# An Antibody Fv on a DUF7674 Domain: Reading the Interface One Replacement at a Time

## How the starting design sits

The target is a DUF7674 domain-containing protein from *Zooshikella ganghwensis*, and the binder is an antibody Fv, a heavy-chain and a light-chain variable domain. The structures and binding effects described here are all computed predictions; none has been measured.

Target sequence: MSQSEFVYKLLSVCGGISSRWAGHLEFWEGEEAGHYNDMAVIVSYVVDSRVNNATDEFEVIFAIVEDAVNSSIRDTSELAIIGFLEGILLVGSHKGLTSKDFNDWLGVASNKSILELEQYFEGNT

Starting design, heavy chain then light chain: VH: QVQLVQSGAEVKKPGSSVKVSCKVSGGSKFFGFINWVRQAPGQGLEWMGRIMPSSGETNYAQKFQGRVTITADESTSTAYMELSSLRSEDTAVYYCARGPFIGLFLIWGQGTMVTVSS VL: DIQMTQSPSSLSASVGDRVTITCQASQDIRNRTNWYQHKPGKAPNLLISDAANLMTGVPSRFSGSGSGTHFTFTISSLQPEDIATYYCQHMRSSSGATFGQGTKLEIK

A model of the two together, with the target as the first chain:
């Protein structure tokens, strides 16, 4: 699974993301945002969905993320870990969330990556 | 705790080059974007460029284009910034910095003083 | 390239004062502005991301606001440990990263 396929798979299951995504494309019109900036939009959507307890899509979203974390395509697994998982920890912390707020949906590889990433962050309670 | 640990202070002659290292300490296997920022005495912070080590993709500030080279060695978890054709105006503290997104500098190295003098 | 212009370049205030620093972008950057604190002999410290998001562990007296081209950073009640130079910083993939020129904050 390529980085582009990973991003589009996530977009396809984020049923409420369309207005955010349209605004993102409008901001970057005439330029490529890059997959990490694309991922930041998805991360913001997922964190806001968690804050609102709108988690119906999370089983599928986090299954796609788990597949990407386990991808043999290094660029894709790195985007999943650094872009998505690290992103939800950072953005989530601004909203009072921790990794525990996503535990029900984190796969085995995703949870291992979260534990490694948490070595970078202090005071995330 | 993960840290960015930089190489020691250097004194250089005008016209020479300097290569500063930035090592990830504390066991992370992924860099993310590694950025280089400097501060000359009495001046503000100045972004020099960045690398994504997994792809080797670089982006340089226009001011440094042609004089700066940013590289990474994933086997040693180390990024490098090389600045050539040094001038006295290049005397500065040089920092490496990292974050999960482009242009977000969450984790910083301790800084490396580079002095350019005759 | 996007330029970030800070005002004022230096500021002297008393403990307990409300301090306001502004940053203006040369073009619309939505909320893509971060704020850093830089003390001599230390690495810069990220205080605020995306105009208004206070980083974990940063005191609540710090705040940010703004969108588009005009951004504001505020210390609601200045403390002695807040002596530093403060920088706004824009992030955009096509332009790289750009810092404002900094605001040196001193205590009277």
């Amino acid at each position: 699974m390529s980085q582009s396929e990973f991003v589009y798979k996530l977009l396809s299951v984020c049923g409420g993301i369309s207005s955010r995504w349209a605004g993102h494309l409008e901001f970057w019109e005439g330029e490529e945002a890059g997959h990490y900036n694309d991922m930041a939009v998805i991360v913001s959507y997922v964190v806001d969905s968690r804050v609102n307890n709108a988690t119906d899509e999370f089983e599928v979203i986090f299954a796609i993320v788990e597949d990407a974390v386990n991808s043999s395509i290094r660029d894709t697994s790195e985007l999943a870990i650094i872009g998505f998982l690290e992103g939800i920890l950072l953005v989530g912390s601004h909203k009072g969330l921790t990794s525990k707020d996503f535990n029900d949906w984190l796969g085995v590889a995703s949870n291992k990556s979260i534990l490694e990433l948490e070595q970078y962050f202090e005071g995330n309670t | 705790q993960v840290q960015l640990v930089q190489s020691g202070a250097e004194v250089k002659k005008p016209g020479s080059s300097v290569k500063v290292s930035c090592k990830v300490s504390g066991g992370s296997k992924f860099f993310g974007f590694i950025n280089w920022v400097r501060q000359a005495p009495g001046q503000g912070l100045e972004w020099m460029g960045r690398i994504m080590p997994s792809s080797g993709e670089t982006n340089y500030a226009q001011k440094f284009q042609g004089r700066v080279t940013i590289t990474a060695d994933e086997s040693t978890s180390t990024a490098y910034m090389e600045l050539s054709s040094l001038r006295s105006e290049d005397t500065a503290v040089y920092y490496c910095a990292r974050g999960p997104f482009i242009g977000l500098f969450l984790i910083w190295g301790q800084g490396t003083m580079v002095t350019v003098s005759s | 390239d996007i330029q970030m212009t800070q005002s004022p370049s230096s500021l002297s205030a008393s403990v307990g004062d409300r301090v306001t620093i502004t940053c203006q972008a040369s073009q619309d950057i939505r909320n893509r502005t971060n704020w850093y604190q830089h003390k001599p002999g230390k690495a810069p410290n990220l205080l605020i991301s995306d105009a208004a998001n206070l980083m974990t562990g940063v005191p609540s007296r710090f705040s940010g606001s703004g969108s588009g081209t005009h951004f504001t950073f505020t210390i609601s009640s200045l403390q002695p440990e807040d002596i530093a130079t403060y920088y706004c910083q824009h992030m955009r993939s096509s332009s790289g990263a750009t810092f404002g020129q900094g605001t040196k904050l001193e205590i009277k």

Residues are numbered sequentially along each chain, not by an antibody scheme. In the starting model, the heavy chain covers a largely helical surface. Its F33 and M52 rest on the target's Y36, its S54 hydrogen-bonds to E78, and its loop 3 brings R98 to E86 and F101 to a nonpolar patch around L90. The light chain holds the neighboring edge: R30 lies against F27, R92 pairs with E31, and N53 and M55 meet H94.

Each round tries one replacement on the parent, the best design so far. A replacement that scores better becomes the new parent; otherwise the parent stays.

## Heavy-chain loop 1

What does a hydroxyl do at the tip of this loop? The replacement is heavy-chain F31Y, and F31 makes no steady contact with the target. Y31 is inferior by the score, so the parent stays. The model gives no dependable placement for the tyrosine, so contacts cannot explain the result; the added polarity may be unwelcome here.

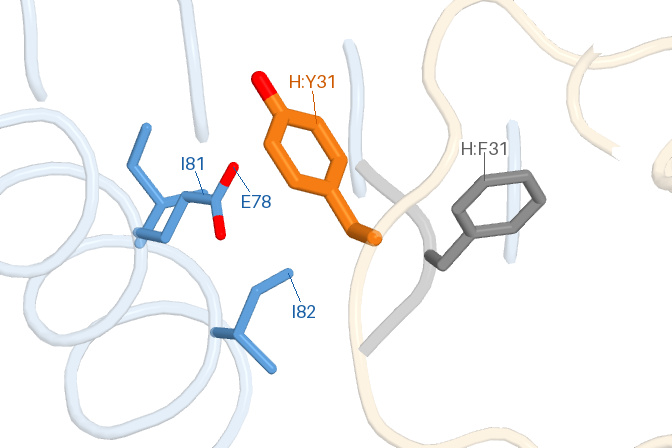
Heavy-chain F31Y near the target's E78, I81 and I82, with the old side chain in gray, the new one in orange and the target's residues in blue. Here and below, any dashes link polar atoms that lie close in one sampled model; the text counts only contacts that most of the models share.

## Light-chain loops 1 and 3

Can an aromatic ring take over from an arginine beside F27? Light-chain R30Y tests this where R30 packs against the target's F27. By the score the variant is far inferior, and the parent is kept. Y30 has no reliable modelled position. Losing the arginine's length and positive charge is a likely part of the cost.

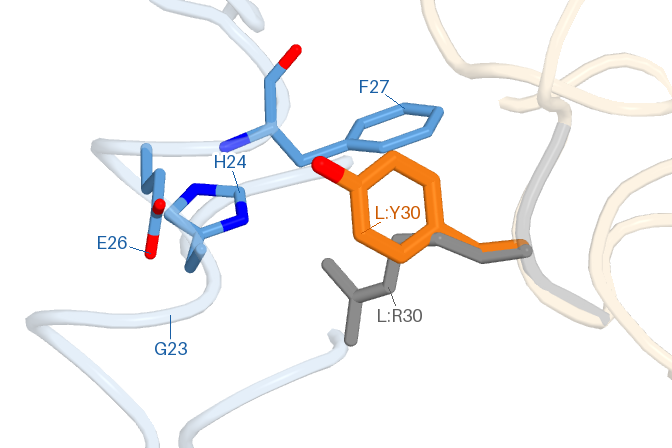
Light-chain R30Y, with the variant laid onto the earlier design's pose, near the target's G23, H24, E26 and F27.

What if the ring goes two positions earlier? In light-chain D28F, the aspartate being replaced only grazes the target's F27. The parent remains in place, because F28 is inferior by the score. Its predicted placement is too uncertain to read contacts from. Phenylalanine is bulkier than aspartate and carries no charge, and either difference could matter.

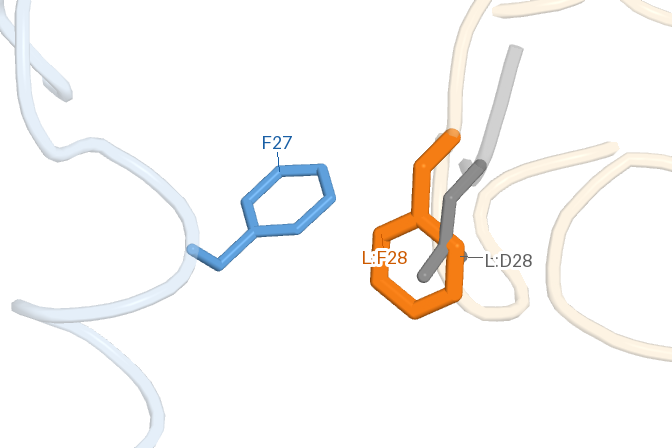
Light-chain D28F beside the target's F27.

Is there room for a long, charged side chain in loop 3? The round makes light-chain S93R, replacing a serine whose side chain hydrogen-bonds to the target's backbone at E32 and A33. Far inferior by the score, the variant is set aside. R93 cannot be placed with confidence, but a side chain this much larger probably cannot keep the serine's close hydrogen bonds.

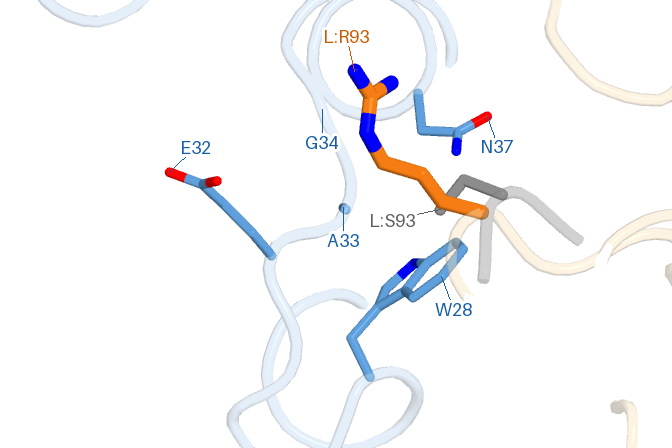
Light-chain S93R near the target's W28, E32, A33, G34 and N37.

## Heavy-chain loops 2 and 3

Does one extra methyl group matter if the hydroxyl is kept? Heavy-chain S54T asks this at a serine that hydrogen-bonds to the target's E78. The answer is a large drop: T54 is far inferior by the score, and the parent carries on. The model does not settle on a trustworthy position for it. Since both residues have a hydroxyl, the added bulk is the likelier problem.

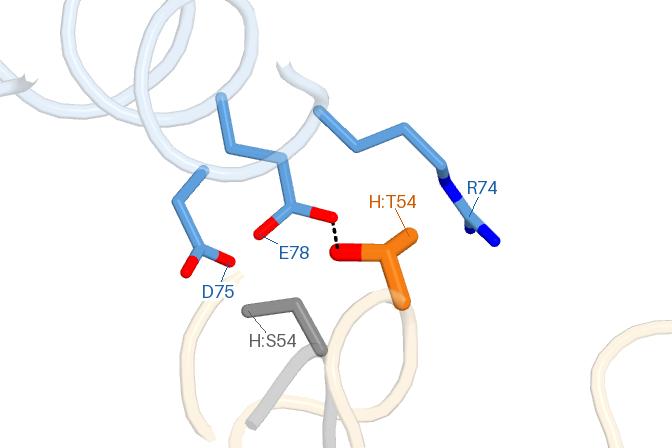
Heavy-chain S54T near the target's R74, D75 and E78.

Would tyrosine suit the spot facing Y36 better than methionine? In heavy-chain M52Y, the outgoing M52 packs against that target tyrosine. The parent survives again, with Y52 far inferior by the score. No confident contacts can be assigned to the new residue. A flexible, nonpolar chain may simply fit better here than a rigid ring with a polar group.

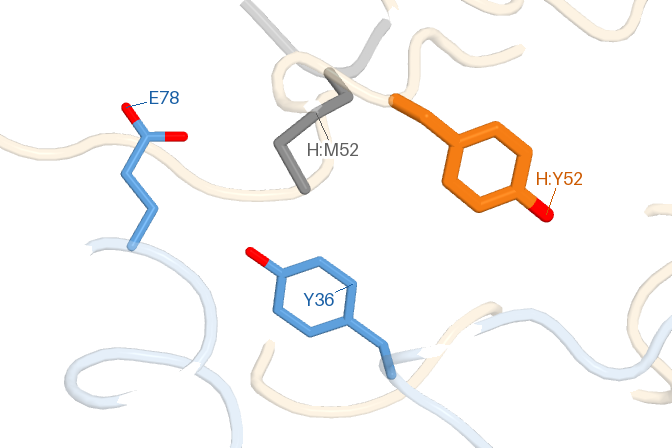
Heavy-chain M52Y near the target's Y36 and E78.

How much depends on the charge in loop 3? Heavy-chain R98Y removes an arginine that forms a salt bridge with the target's E86. The variant proves far inferior by the score and is not carried forward. Where Y98 would sit is unclear in the model, but tyrosine has no positive charge to offer E86, which probably explains much of the loss.

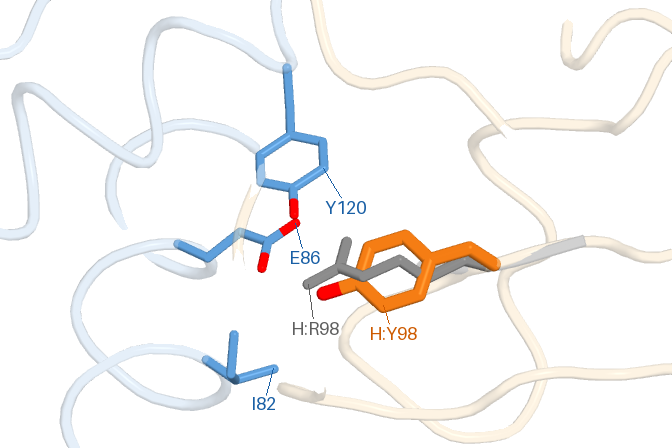
Heavy-chain R98Y, with the variant laid onto the earlier design's pose, near the target's I82, E86 and Y120.

## Light-chain loop 1 and heavy-chain loop 1

Can a lightly engaged arginine give way to phenylalanine? Light-chain R32F replaces a residue that only brushes the target's W28 and N37. The two designs are level by the score, so the parent stays. F32 now packs on F27, and heavy-chain E74 gains packing on R74, while light-chain M55 lets go of H94. These modest gains and losses may roughly cancel.

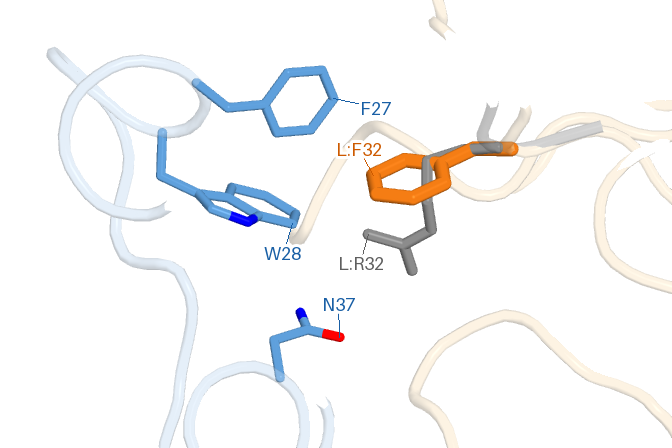
Light-chain R32F near the target's F27, W28 and N37.

What happens when heavy-chain position 31 stays nonpolar but loses its ring? The replacement is F31I, and the parent's F31 still has no steady target contact. The isoleucine version is far superior by the score and becomes the new parent. I31 makes no steady contact either. Nearby, heavy-chain F30 gains packing on R74 and S77, while light-chain M55 loses H94. The contacts do not account for so large a gain, though a smaller nonpolar side chain may suit the loop better.

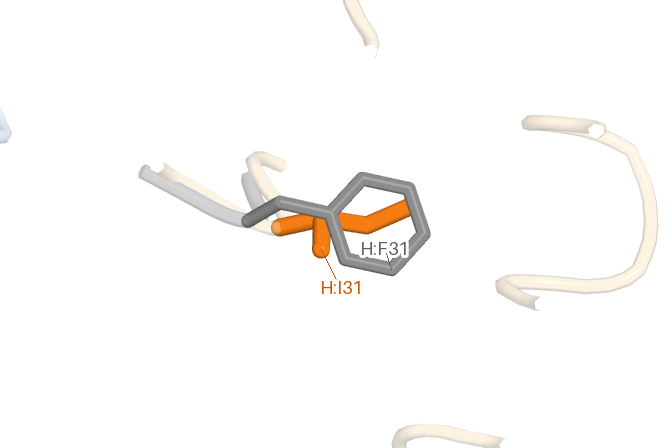
Heavy-chain F31I, with no target residue close enough to be drawn.

## Light-chain loop 3 and heavy-chain loop 1

What can a longer, acidic side chain reach from light-chain position 94? In S94E, the serine being replaced hardly meets the target's W28, E31 and E32. Glutamate is superior by the score, and the design carrying it is the new parent. E94 packs on G34 and Y36, and its side chain hydrogen-bonds to the target's backbone at H35, Y36 and N37. Its length and charge plausibly make that possible. On the heavy chain, S28, S54 and S55 gain contacts with Y120 or E78, while F30 loses its packing on R74, S77 and E78.

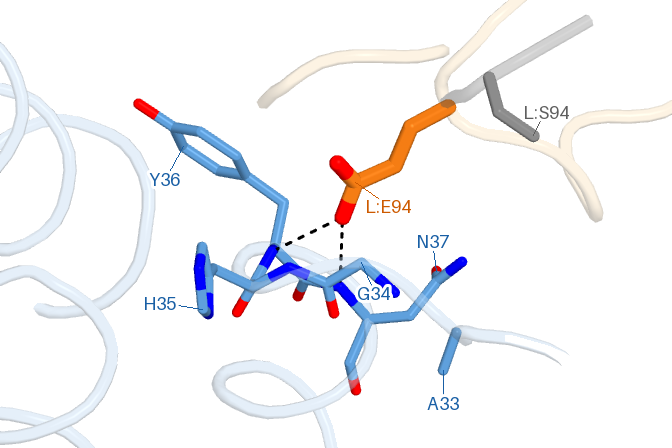
Light-chain S94E, with the old binder laid onto the new pose, near the target's A33, G34, H35, Y36 and N37.

Does it matter which positive residue sits at heavy-chain position 29? K29R swaps a lysine whose backbone hydrogen-bonds to the target's Y120. This version, too, is superior by the score, and it replaces the parent. R29 keeps the backbone bond and adds packing and a salt bridge with E116, so arginine's larger charged group probably engages that acid better. Close by, V24 gains packing on Y120, and S28 exchanges its packing there for a backbone hydrogen bond to Q119.

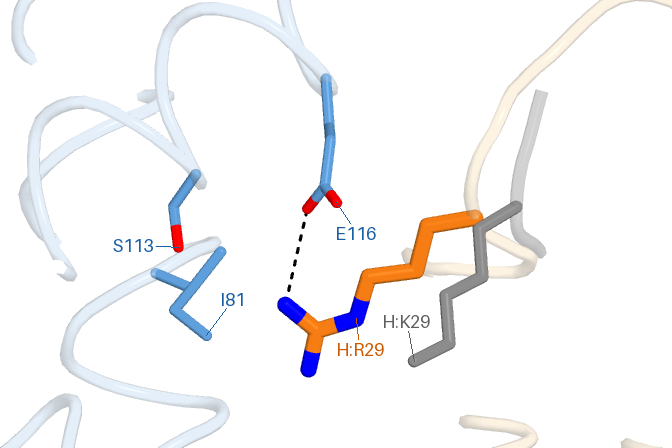
Heavy-chain K29R near the target's I81, S113 and E116.

## Loop 3 of both chains

Is the reverse exchange, arginine to lysine, tolerated at light-chain position 92? R92K alters a residue that packs on the target's F27 and W28, forms a salt bridge with E31 and makes a backbone hydrogen bond to N37. It is far inferior by the score, leaving the parent unchanged. K92 keeps the packing but loses both the salt bridge and the backbone bond. Positive charge alone is apparently not enough. Some heavy-chain contacts shift as well: F101 trades Y36 for L90, and V24 and S54 lose Y120 and R74.

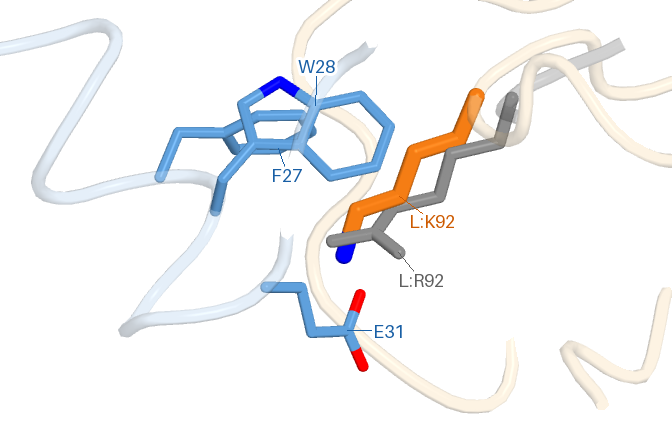
Light-chain R92K near the target's F27, W28 and E31.

Can a more flexible nonpolar residue replace the isoleucine in heavy-chain loop 3? I102M starts from a side chain packed on the target's Y36. The variant is probably inferior by the score, a verdict that carries some doubt, and the parent stays. M102 packs on N37 instead, perhaps a poorer partner for a nonpolar chain than an aromatic ring. F30 gains contacts with I81, I82 and Y120, while V24, S28 and R29 each lose one.

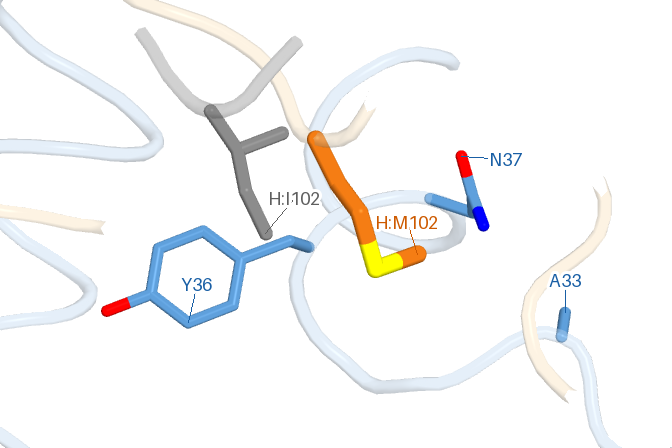
Heavy-chain I102M near the target's A33, Y36 and N37.

## Loop 1 of both chains

What if light-chain position 32 becomes polar but uncharged? R32Q replaces an arginine that skims the target's N37 and A40. Glutamine is inferior by the score, and the parent holds. Q32 only skims F27, so its own contacts say little. Lost charge alone is a poor explanation, since phenylalanine scored level here on an earlier parent. On the heavy chain, F101 moves from Y36 to L90, S54 loses its backbone bond to R74, and L104 leaves L90.

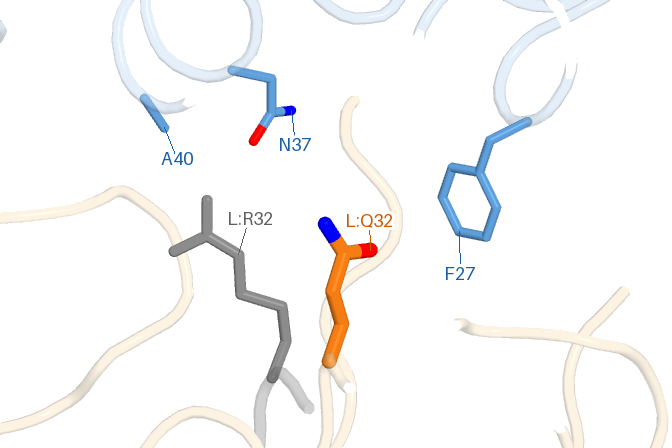
Light-chain R32Q near the target's F27, N37 and A40.

Is a ring needed at heavy-chain position 33, or will any nonpolar side chain do? F33L replaces a phenylalanine packed on the target's Y36 and I82. The result is far inferior by the score, and the parent is retained. L33 still packs on Y36 but no longer on I82; the smaller, ringless side chain probably covers less of the surface. F30 and M52 pick up packing on I81 and Y36, but V24, S28 and R29 lose contacts with Y120 or Q119.

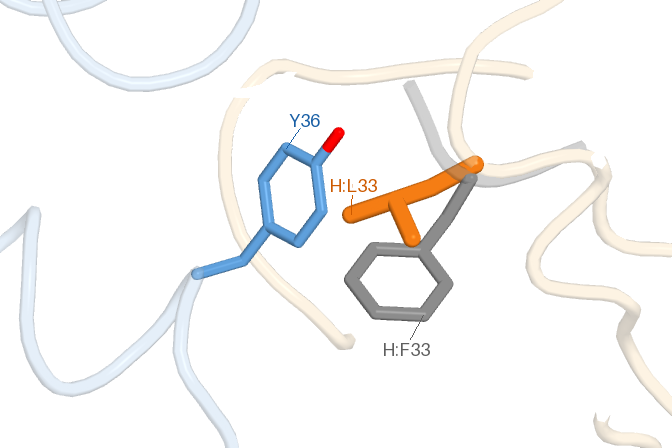
Heavy-chain F33L, with the old binder laid onto the new pose, beside the target's Y36.

## What this target wants from a binder

The best design overall carries heavy-chain K29R and F31I with light-chain S94E, and it is far superior to the starting design by the score.

Final design, heavy chain then light chain: VH: QVQLVQSGAEVKKPGSSVKVSCKVSGGSRFIGFINWVRQAPGQGLEWMGRIMPSSGETNYAQKFQGRVTITADESTSTAYMELSSLRSEDTAVYYCARGPFIGLFLIWGQGTMVTVSS VL: DIQMTQSPSSLSASVGDRVTITCQASQDIRNRTNWYQHKPGKAPNLLISDAANLMTGVPSRFSGSGSGTHFTFTISSLQPEDIATYYCQHMRSESGATFGQGTKLEIK

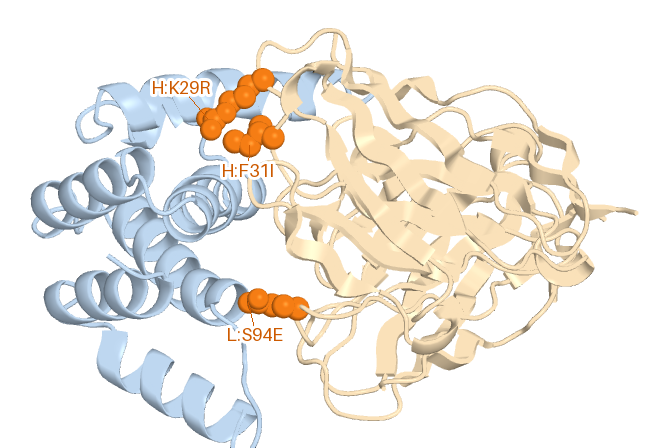
The whole final complex, with the target in pale blue, the binder in pale orange and the side chains that differ from the start as orange spheres.

On the heavy chain, the predictions favor arginine at 29 to meet E116, and arginine rather than tyrosine at 98 to meet E86. Position 31 favors isoleucine over phenylalanine, and phenylalanine over tyrosine; in the final model I31 packs on L117 and Y120. Phenylalanine at 33 and methionine at 52 suit the surface around Y36 and I82 better than the alternatives tried. Isoleucine at 102 is probably preferable to methionine. Position 54 wants a small serine beside E78, where even threonine scores far lower.

On the light chain, arginine at 92 is favored for E31, and lysine is a poor stand-in. Glutamate at 94 reaches the backbone from H35 to N37, while 93 should stay small. Arginine at 30 and aspartate at 28 both score better than the aromatic residues tried beside F27. Position 32 is more forgiving: phenylalanine matches arginine, though glutamine does not.

The predictions therefore advise against adding bulk where a small side chain hydrogen-bonds, removing charge that faces an opposite charge, or assuming that similar residues are interchangeable. One untested spot deserves a look: heavy-chain E57 lies near the target's D75, and two like charges may repel.